# A minibinder against a Vibrionaceae 4,5-dioxygenase

An arginine marks this site on the Vibrionaceae 4,5-dioxygenase, sitting in a loop rich in basic and aromatic residues. Facing it is a helical minibinder of 76 residues. All structures and binding effects here are computed, not measured.

Target sequence: MQLNENRQYPQNLHHHYHAHVYFDSSSAAFAQQLRESIHHQLGVEIGRFHRKKVGPHTMWSYQILFQKNNFDTVVNWLELQRKHLSILIHGVTGDDYLDHTDNAYWLGESVELDLSAFTASPKMT

Starting binder: MTDRELSERLREVMRLSQRAGDDEELREAYRAARELKRAMERNGYGERDLVRVYGQYNYYFQDFVEDLRNVDELLQ

The two are predicted to dock like this:
């Protein structure tokens, strides 16, 4: 089945995925509880609970790492448990810009990303 | 200290930092980062050496380097 009414449904087209759970000071307690539930119930690798903006992420967030073989399980679980939190899901293909644009899907409301984080040159050059 | 030893310590401290789930774990990561910074100073290493031994330049690495730069303030 194609996307319902032009809404892009997450598709399992890649081998590796990241998800980013977005929150702020008002939702941080729930976001932390959700992080513990993800750890205990899904057993996926989870990144730092960032109480700051990092990279392209314009809200506070943490990262989840998962794979093609558990995509459906992880995505369905996150949709059912996230309540009002926004979650970005994207493929990991080696092209960060593409991964955060064409290879990206949203659970809940999308969050504007700072894509300039992918085009900036390192100061070291 | 050798480049291999610097790389190994960097990766371990980054692992602690990038997996911290609460304030206590984050403070533990910052204490480890402070020890790394002091070891780097004693051995004449700077931030450019971290870029060289790490071998990649992504936004989580950049965030870690910023934390390392400010670690004494972060632990106050």
């Amino acid at each position: 089945m194609q996307l319902n009414e032009n809404r892009q449904y997450p598709q399992n087209l890649h081998h590796h995925y990241h998800a980013h759970v977005y929150f702020d000071s008002s939702s941080a307690a729930f976001a932390q509880q959700l992080r513990e539930s993800i750890h205990h119930q899904l057993g996926v690798e989870i990144g730092r609970f960032h109480r700051k903006k990092v990279g392209p992420h314009t809200m506070w967030s943490y990262q989840i790492l998962f794979q093609k073989n558990n995509f459906d399980t992880v995505v369905n679980w996150l949709e059912l448990q996230r309540k009002h939190l926004s979650i970005l899901i994207h493929g990991v293909t080696g092209d960060d810009y593409l991964d955060h644009t064409d290879n990206a899907y949203w659970l809940g409301e999308s969050v504007e990303l700072d894509l300039s984080a992918f085009t900036a040159s390192p100061k070291m050059t | 200290m050798t480049d291999r030893e610097l790389s190994e310590r960097l990766r371990e401290v980054m692992r602690l930092s990038q997996r911290a789930g609460d304030d206590e774990e984050l403070r533990e990561a910052y204490r480890a980062a402070r020890e790394l910074k002091r070891a780097m100073e004693r051995n004449g290493y700077g931030e450019r050496d971290l870029v060289r031994v790490y071998g990649q330049y992504n936004y989580y690495f950049q965030d870690f380097v910023e934390d390392l730069r400010n670690v004494d303030e972060l632990l106050q």

That arginine is the target's Arg48. Swaps always refer to the binder, and each design is built on and compared with the reference, the best design so far.

## Around the arginine loop

The design p.Leu16Arg/p.Gln18Phe/p.Arg31Glu is expected to be a much weaker binder. Of these positions in helices 1 and 2, only Gln18 touches the target in the reference, hydrogen bonding backbone to backbone with Arg48. The variant cannot be placed reliably, and the lost side chains offer no clear explanation.

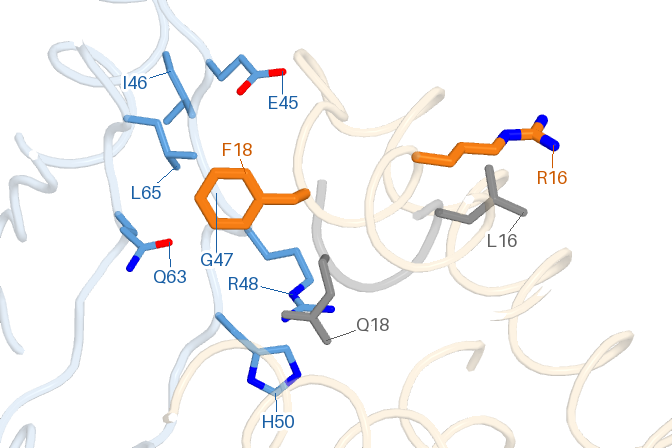
p.Gln18Phe and p.Leu16Arg near target Glu45, Gly47 and Arg48, with old side chains gray, new ones orange and target residues blue. Each close-up shows one of several predicted models, with close polar atoms joined by dashes; some don't hold up in repeat predictions, and the text doesn't count them.

With p.Asp22Asn/p.Asp63Trp/p.Asp67Glu, predicted binding is sharply reduced. Binder Asp22, in the first loop, only grazes target Gln32, but both helix 4 aspartates form salt bridges with target Arg48 and Lys52. Replacing one with a bulky, neutral ring may be why the model finds no dependable arrangement.

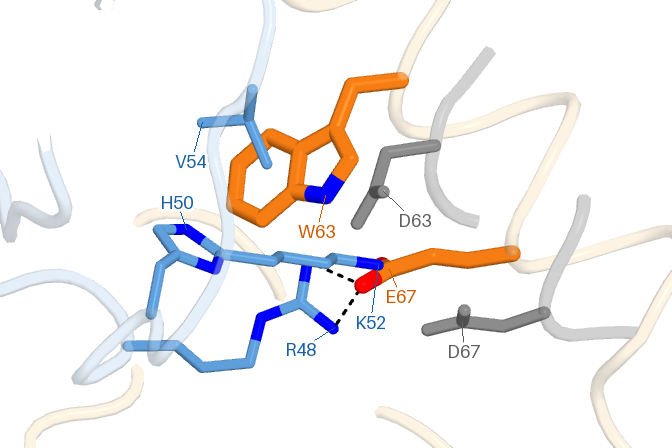
p.Asp63Trp and p.Asp67Glu beside target Arg48 and Lys52.

Next, p.Ala20Arg/p.Gly21Pro/p.Leu26Phe ranks far worse. The backbones of binder Ala20 and Gly21 hydrogen bond to target Phe49 and Gln32, while Leu26 in helix 2 rests against Arg48. The complex becomes uncertain, possibly because proline restricts the loop and lacks an amide hydrogen.

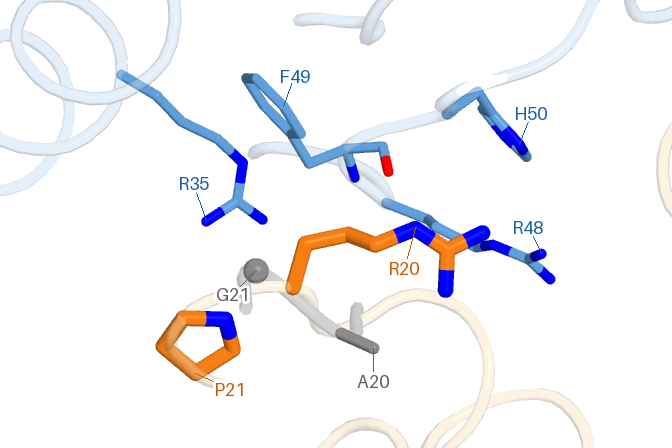
p.Ala20Arg and p.Gly21Pro laid onto the reference pose, near target Arg35 and Phe49.

The swaps p.Gln18His/p.Ala20Asp/p.Tyr57Val are predicted to weaken binding greatly. They alter the residues pairing with the backbone of target Arg48 and Phe49, and shrink a loop tyrosine lying against target Pro122. No credible complex emerges, and no swap can be singled out.

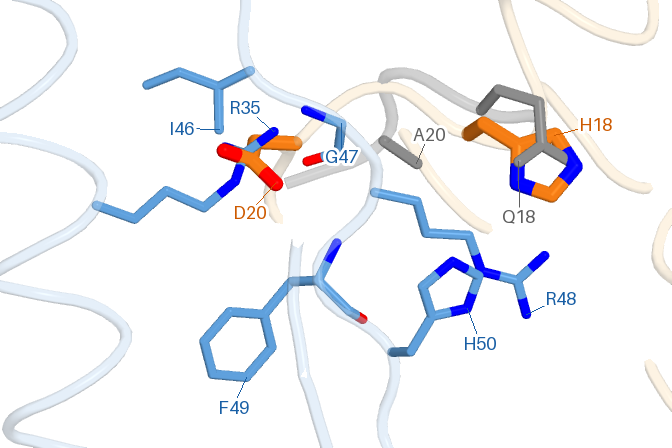
p.Ala20Asp and p.Gln18His laid onto the reference pose, by target Arg48 and Phe49.

## The helix 4 pocket and the end of helix 1

Alone, p.Tyr59Glu is expected to reduce affinity severely. Binder Tyr59, in helix 4, nestles among target Val54, Gly55, Pro56, His57 and Phe118 and hydrogen bonds to His57. Glutamate leaves the binder without a settled position, probably because a charged, smaller side chain suits this largely nonpolar pocket poorly.

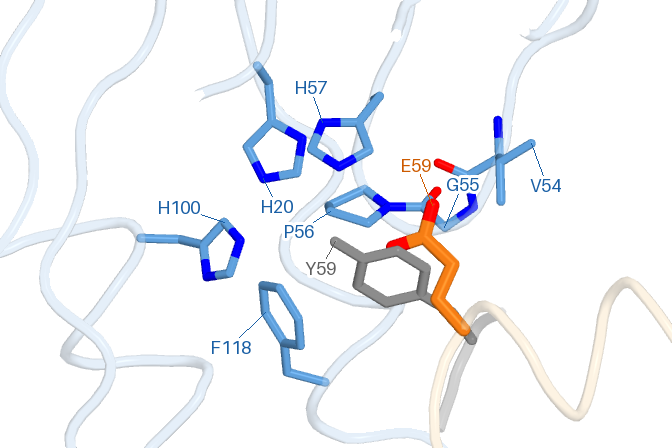
p.Tyr59Glu laid onto the reference pose, among target Val54, Pro56, His57 and Phe118.

For p.Ser17Tyr/p.Gln18Trp/p.Val65Ile, predicted binding is improved. In helix 1, Tyr17 hydrogen bonds to target Arg48 as serine did, and also leans against it. Trp18 retains the backbone pairing, covers target Gly47 and Gln63, and hydrogen bonds to target Glu45. Position 65 in helix 4 makes no lasting contact either way, so the added aromatic surface is the likely benefit. This becomes the reference.

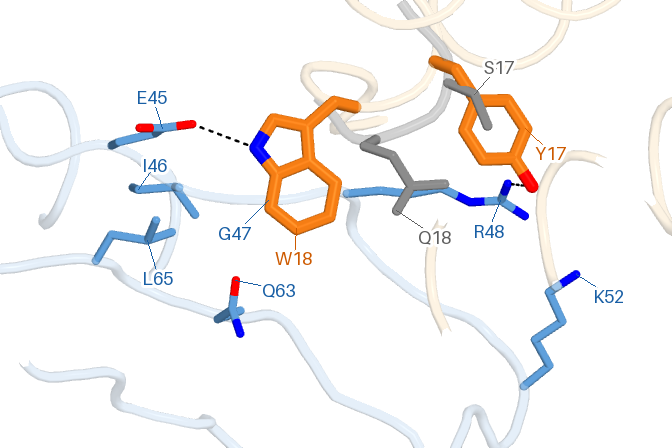
p.Gln18Trp and p.Ser17Tyr with target Glu45, Gly47, Arg48 and Gln63.

The design p.Tyr17Phe/p.Gln56Lys/p.Tyr59Leu ranks much worse. It removes the hydroxyl of Tyr17 near target Arg48, adds charge at a loop position without contacts, and takes the ring out of the pocket by target His57. Its placement is unreliable. Leucine may lack tyrosine's reach and hydrogen bond, though that swap is not isolated.

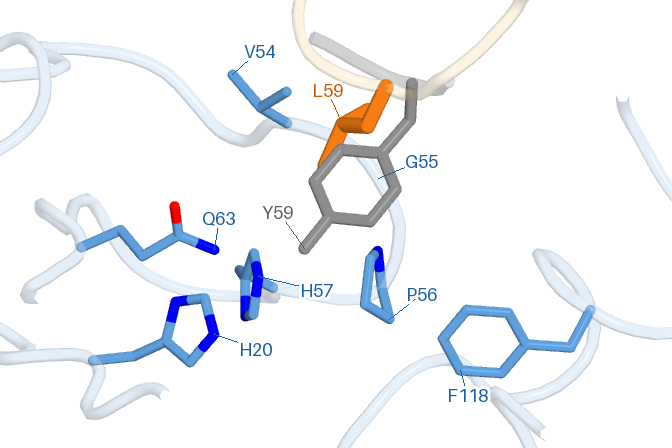
p.Tyr59Leu laid onto the reference pose, by target Val54, His57 and Phe118.

A far weaker binder is expected from p.Tyr17Ala/p.Trp18Asp/p.Gly21Glu. The rings lying over target Arg48 and Gly47 are gone, and the loop glycine bonded to target Gln32 acquires a side chain. Lost packing and a new acid near target Glu45 could both explain the unresolved complex.

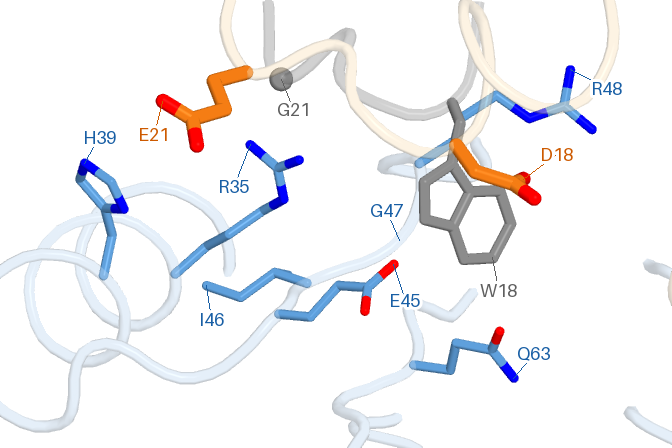
p.Trp18Asp and p.Gly21Glu near target Arg35, Glu45 and Gly47.

## Helix 2 and the interface rim

By itself, p.Leu26Phe is predicted to strengthen binding greatly. Leucine reaches only target Arg48, whereas phenylalanine also meets Phe49 and Arg51, plausibly because a flat ring fits well against aromatic and arginine side chains. Binder Tyr17 now hydrogen bonds to Arg48 through a backbone contact, and Trp18 loses its bond to target Glu45. The swap is carried forward, and its earlier poor showing probably came from the accompanying changes at 20 and 21.

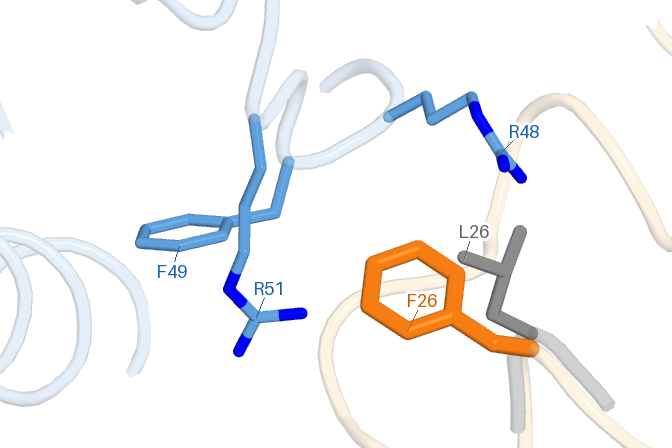
p.Leu26Phe against target Arg48, Phe49 and Arg51.

Predicted binding drops steeply with p.Asp23Val/p.Tyr30Arg/p.Gln62Asn. In helix 2, Asp23 forms a salt bridge with target Arg51 and Tyr30 hydrogen bonds to Arg48, while Gln62 in helix 4 touches target Pro122. The variant has no trustworthy docking, perhaps because it removes an acid and adds a positive charge beside target arginines.

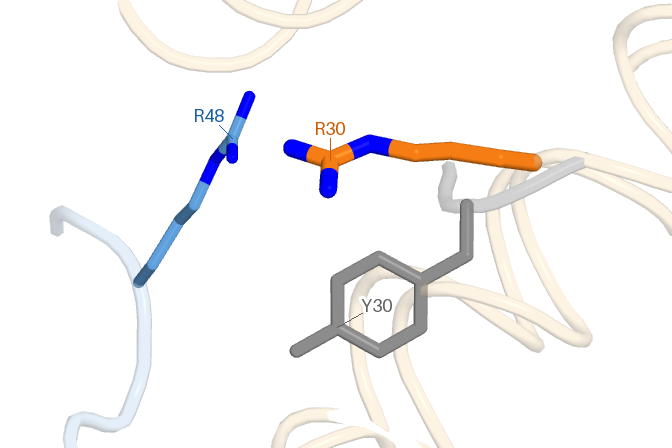
p.Tyr30Arg next to target Arg48.

The combination p.Glu47Arg/p.Tyr57Leu/p.Gln62Met is expected to reduce affinity substantially. These binder positions face the target's tail: Glu47 in helix 3 brushes Met124, Tyr57 lies against Pro122 and Met124, and Gln62 meets Pro122. The complex is poorly defined, and lost ring packing is one possible cause.

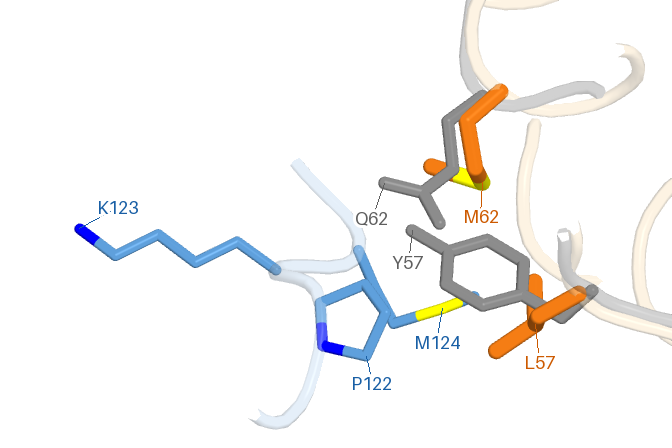
p.Tyr57Leu and p.Gln62Met laid onto the reference pose, by target Pro122 and Met124.

With p.Ala20Ile/p.Asp22His/p.Asp67Lys, the design ranks far worse and cannot be positioned with confidence. Isoleucine may crowd the backbone pairing with target Phe49, while histidine replaces a marginal contact with target Gln32. Lysine at 67 would be expected to repel target Arg48 and Lys52, which aspartate attracts.

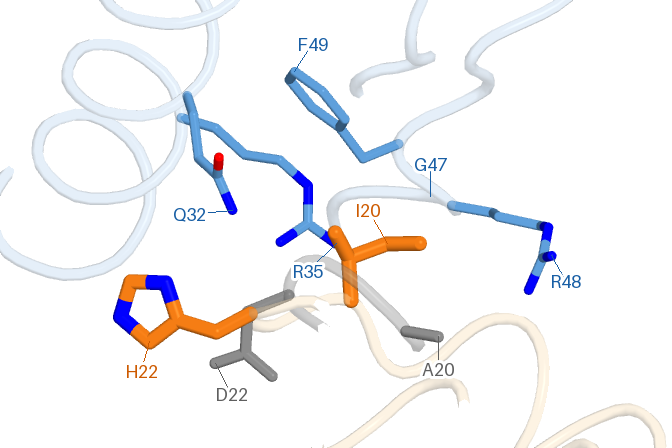
p.Ala20Ile and p.Asp22His laid onto the reference pose, near target Gln32, Arg35 and Phe49.

The swaps p.Trp18Met/p.Phe26Trp/p.Arg69Ser are predicted to weaken binding markedly. Methionine gives up the ring over target Gly47 and Gln63, and tryptophan may be too large beside target Phe49 and Arg51. Binder Arg69, in helix 4, only skims target Thr125. With no reliable model of the complex, these effects cannot be separated.

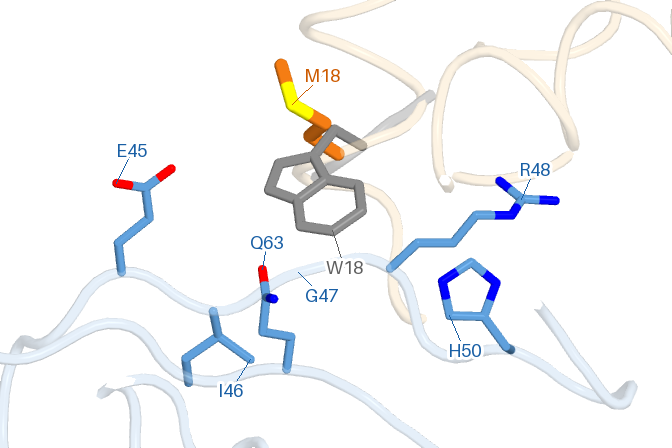
p.Trp18Met laid onto the reference pose, near target Gly47, Arg48 and Gln63.

For p.Phe26Leu/p.Tyr45Phe/p.Tyr57Pro, predicted binding is greatly reduced. Leu26 keeps target Arg48 but gives up Phe49 and Arg51, and Pro57 loses the target's tail. Binder Tyr17 reverts to its earlier hydrogen bond with Arg48, and loop position 45 stays out of contact. Both packing losses may contribute.

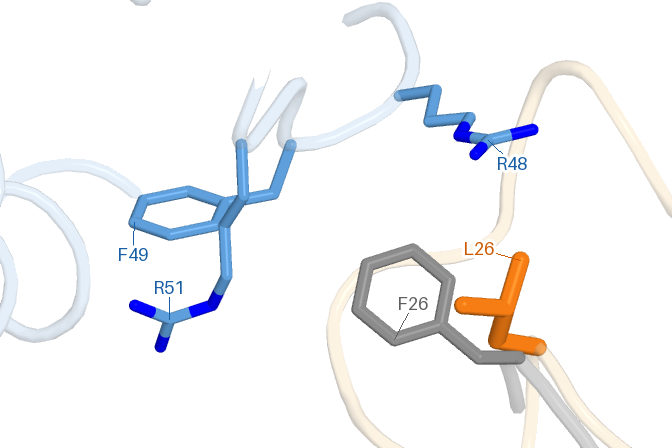
p.Phe26Leu beside target Arg48, Phe49 and Arg51.

On its own, p.Glu47Arg leaves predicted binding essentially unchanged, and the reference stays. Only a faint contact with target Met124 disappears. The earlier loss involving this swap therefore more likely arose from binder positions 57 and 62.

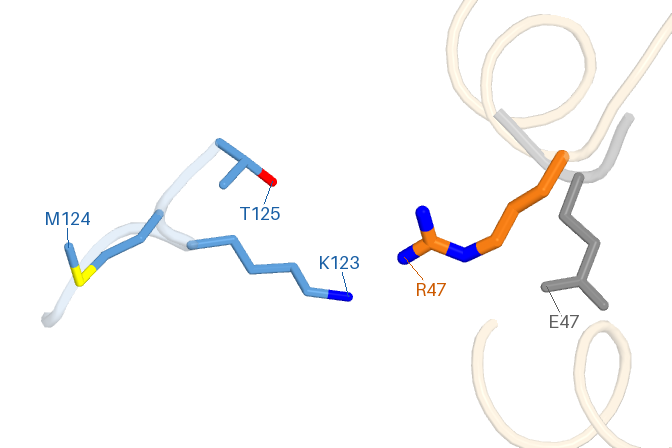
p.Glu47Arg near target Lys123, Met124 and Thr125.

## The pocket around Arg48

The design p.Phe26Leu/p.Ala29Ser/p.Asp67Glu is expected to enhance affinity. Leucine again gives up target Phe49 and Arg51, but Ser29 in helix 2 gains a hydrogen bond to Arg48, while binder Tyr30 loses its own. Glu67 keeps the salt bridge to Arg48 and drops target Lys52, and Trp18 regains target Glu45. A better overall fit around Arg48 may offset the lost ring, though no swap can take sole credit. This becomes the reference.

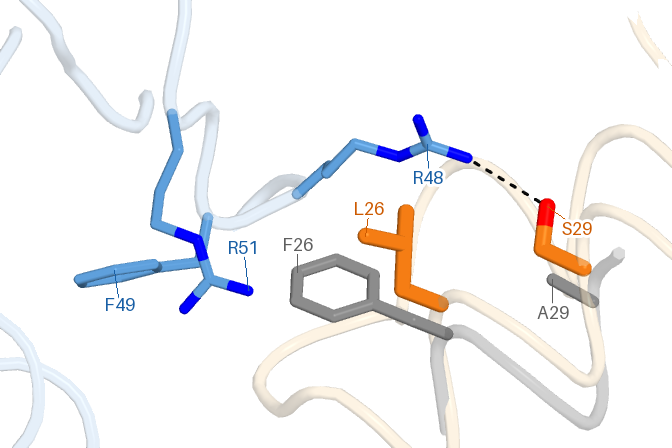
p.Phe26Leu and p.Ala29Ser with target Arg48, Phe49 and Arg51.

A much weaker binder is predicted for p.Ala20Tyr/p.Asp23Lys/p.Leu26Arg. It enlarges the residue paired with target Phe49, reverses the charge facing target Arg51 and puts arginine against Arg48. Repulsion and crowding plausibly explain why no convincing complex forms in the model.

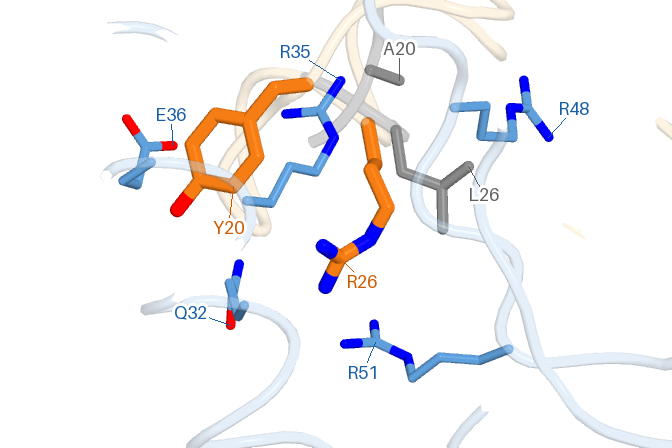
p.Ala20Tyr and p.Leu26Arg laid onto the reference pose, near target Arg35, Arg48 and Arg51.

## What the target wants

The best design carries p.Ser17Tyr/p.Gln18Trp/p.Ala29Ser/p.Val65Ile/p.Asp67Glu. It ranks far better than the start, with a confidently predicted interface.

Final binder: MTDRELSERLREVMRLYWRAGDDEELRESYRAARELKRAMERNGYGERDLVRVYGQYNYYFQDFIEELRNVDELLQ

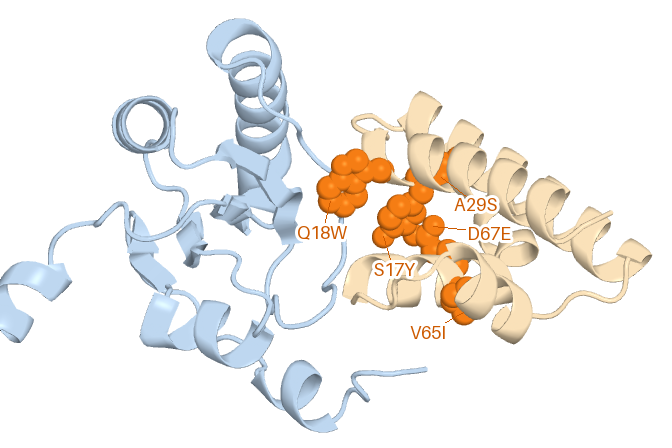
The final complex, target pale blue and binder pale orange, with side chains that differ from the start as orange spheres.

The predictions favor a binder that surrounds target Arg48, with Tyr17 and Leu26 for packing, Ser29 for hydrogen bonding and an acid at 67. Phenylalanine at 26 is favored over leucine as a single swap, but is untested alongside Ser29 and Glu67. Binder residues 18 to 21 supply backbone hydrogen bonds, with tryptophan at 18 covering target Gly47. Ala20 and Gly21 seem best left small, although they were only changed in combinations.

In helix 4, Tyr59 is the best supported anchor, filling the pocket by target His57. Neighboring Tyr60, never varied, lies against target His50, Val54 and Gln63. Binder Asp23 and Asp63 complement target Arg51 and Lys52.

The predictions argue against glutamate at 59 and, less directly, against positive charge facing the basic loop, bulk at 20 and 21, and loss of the rings at 18 and 57.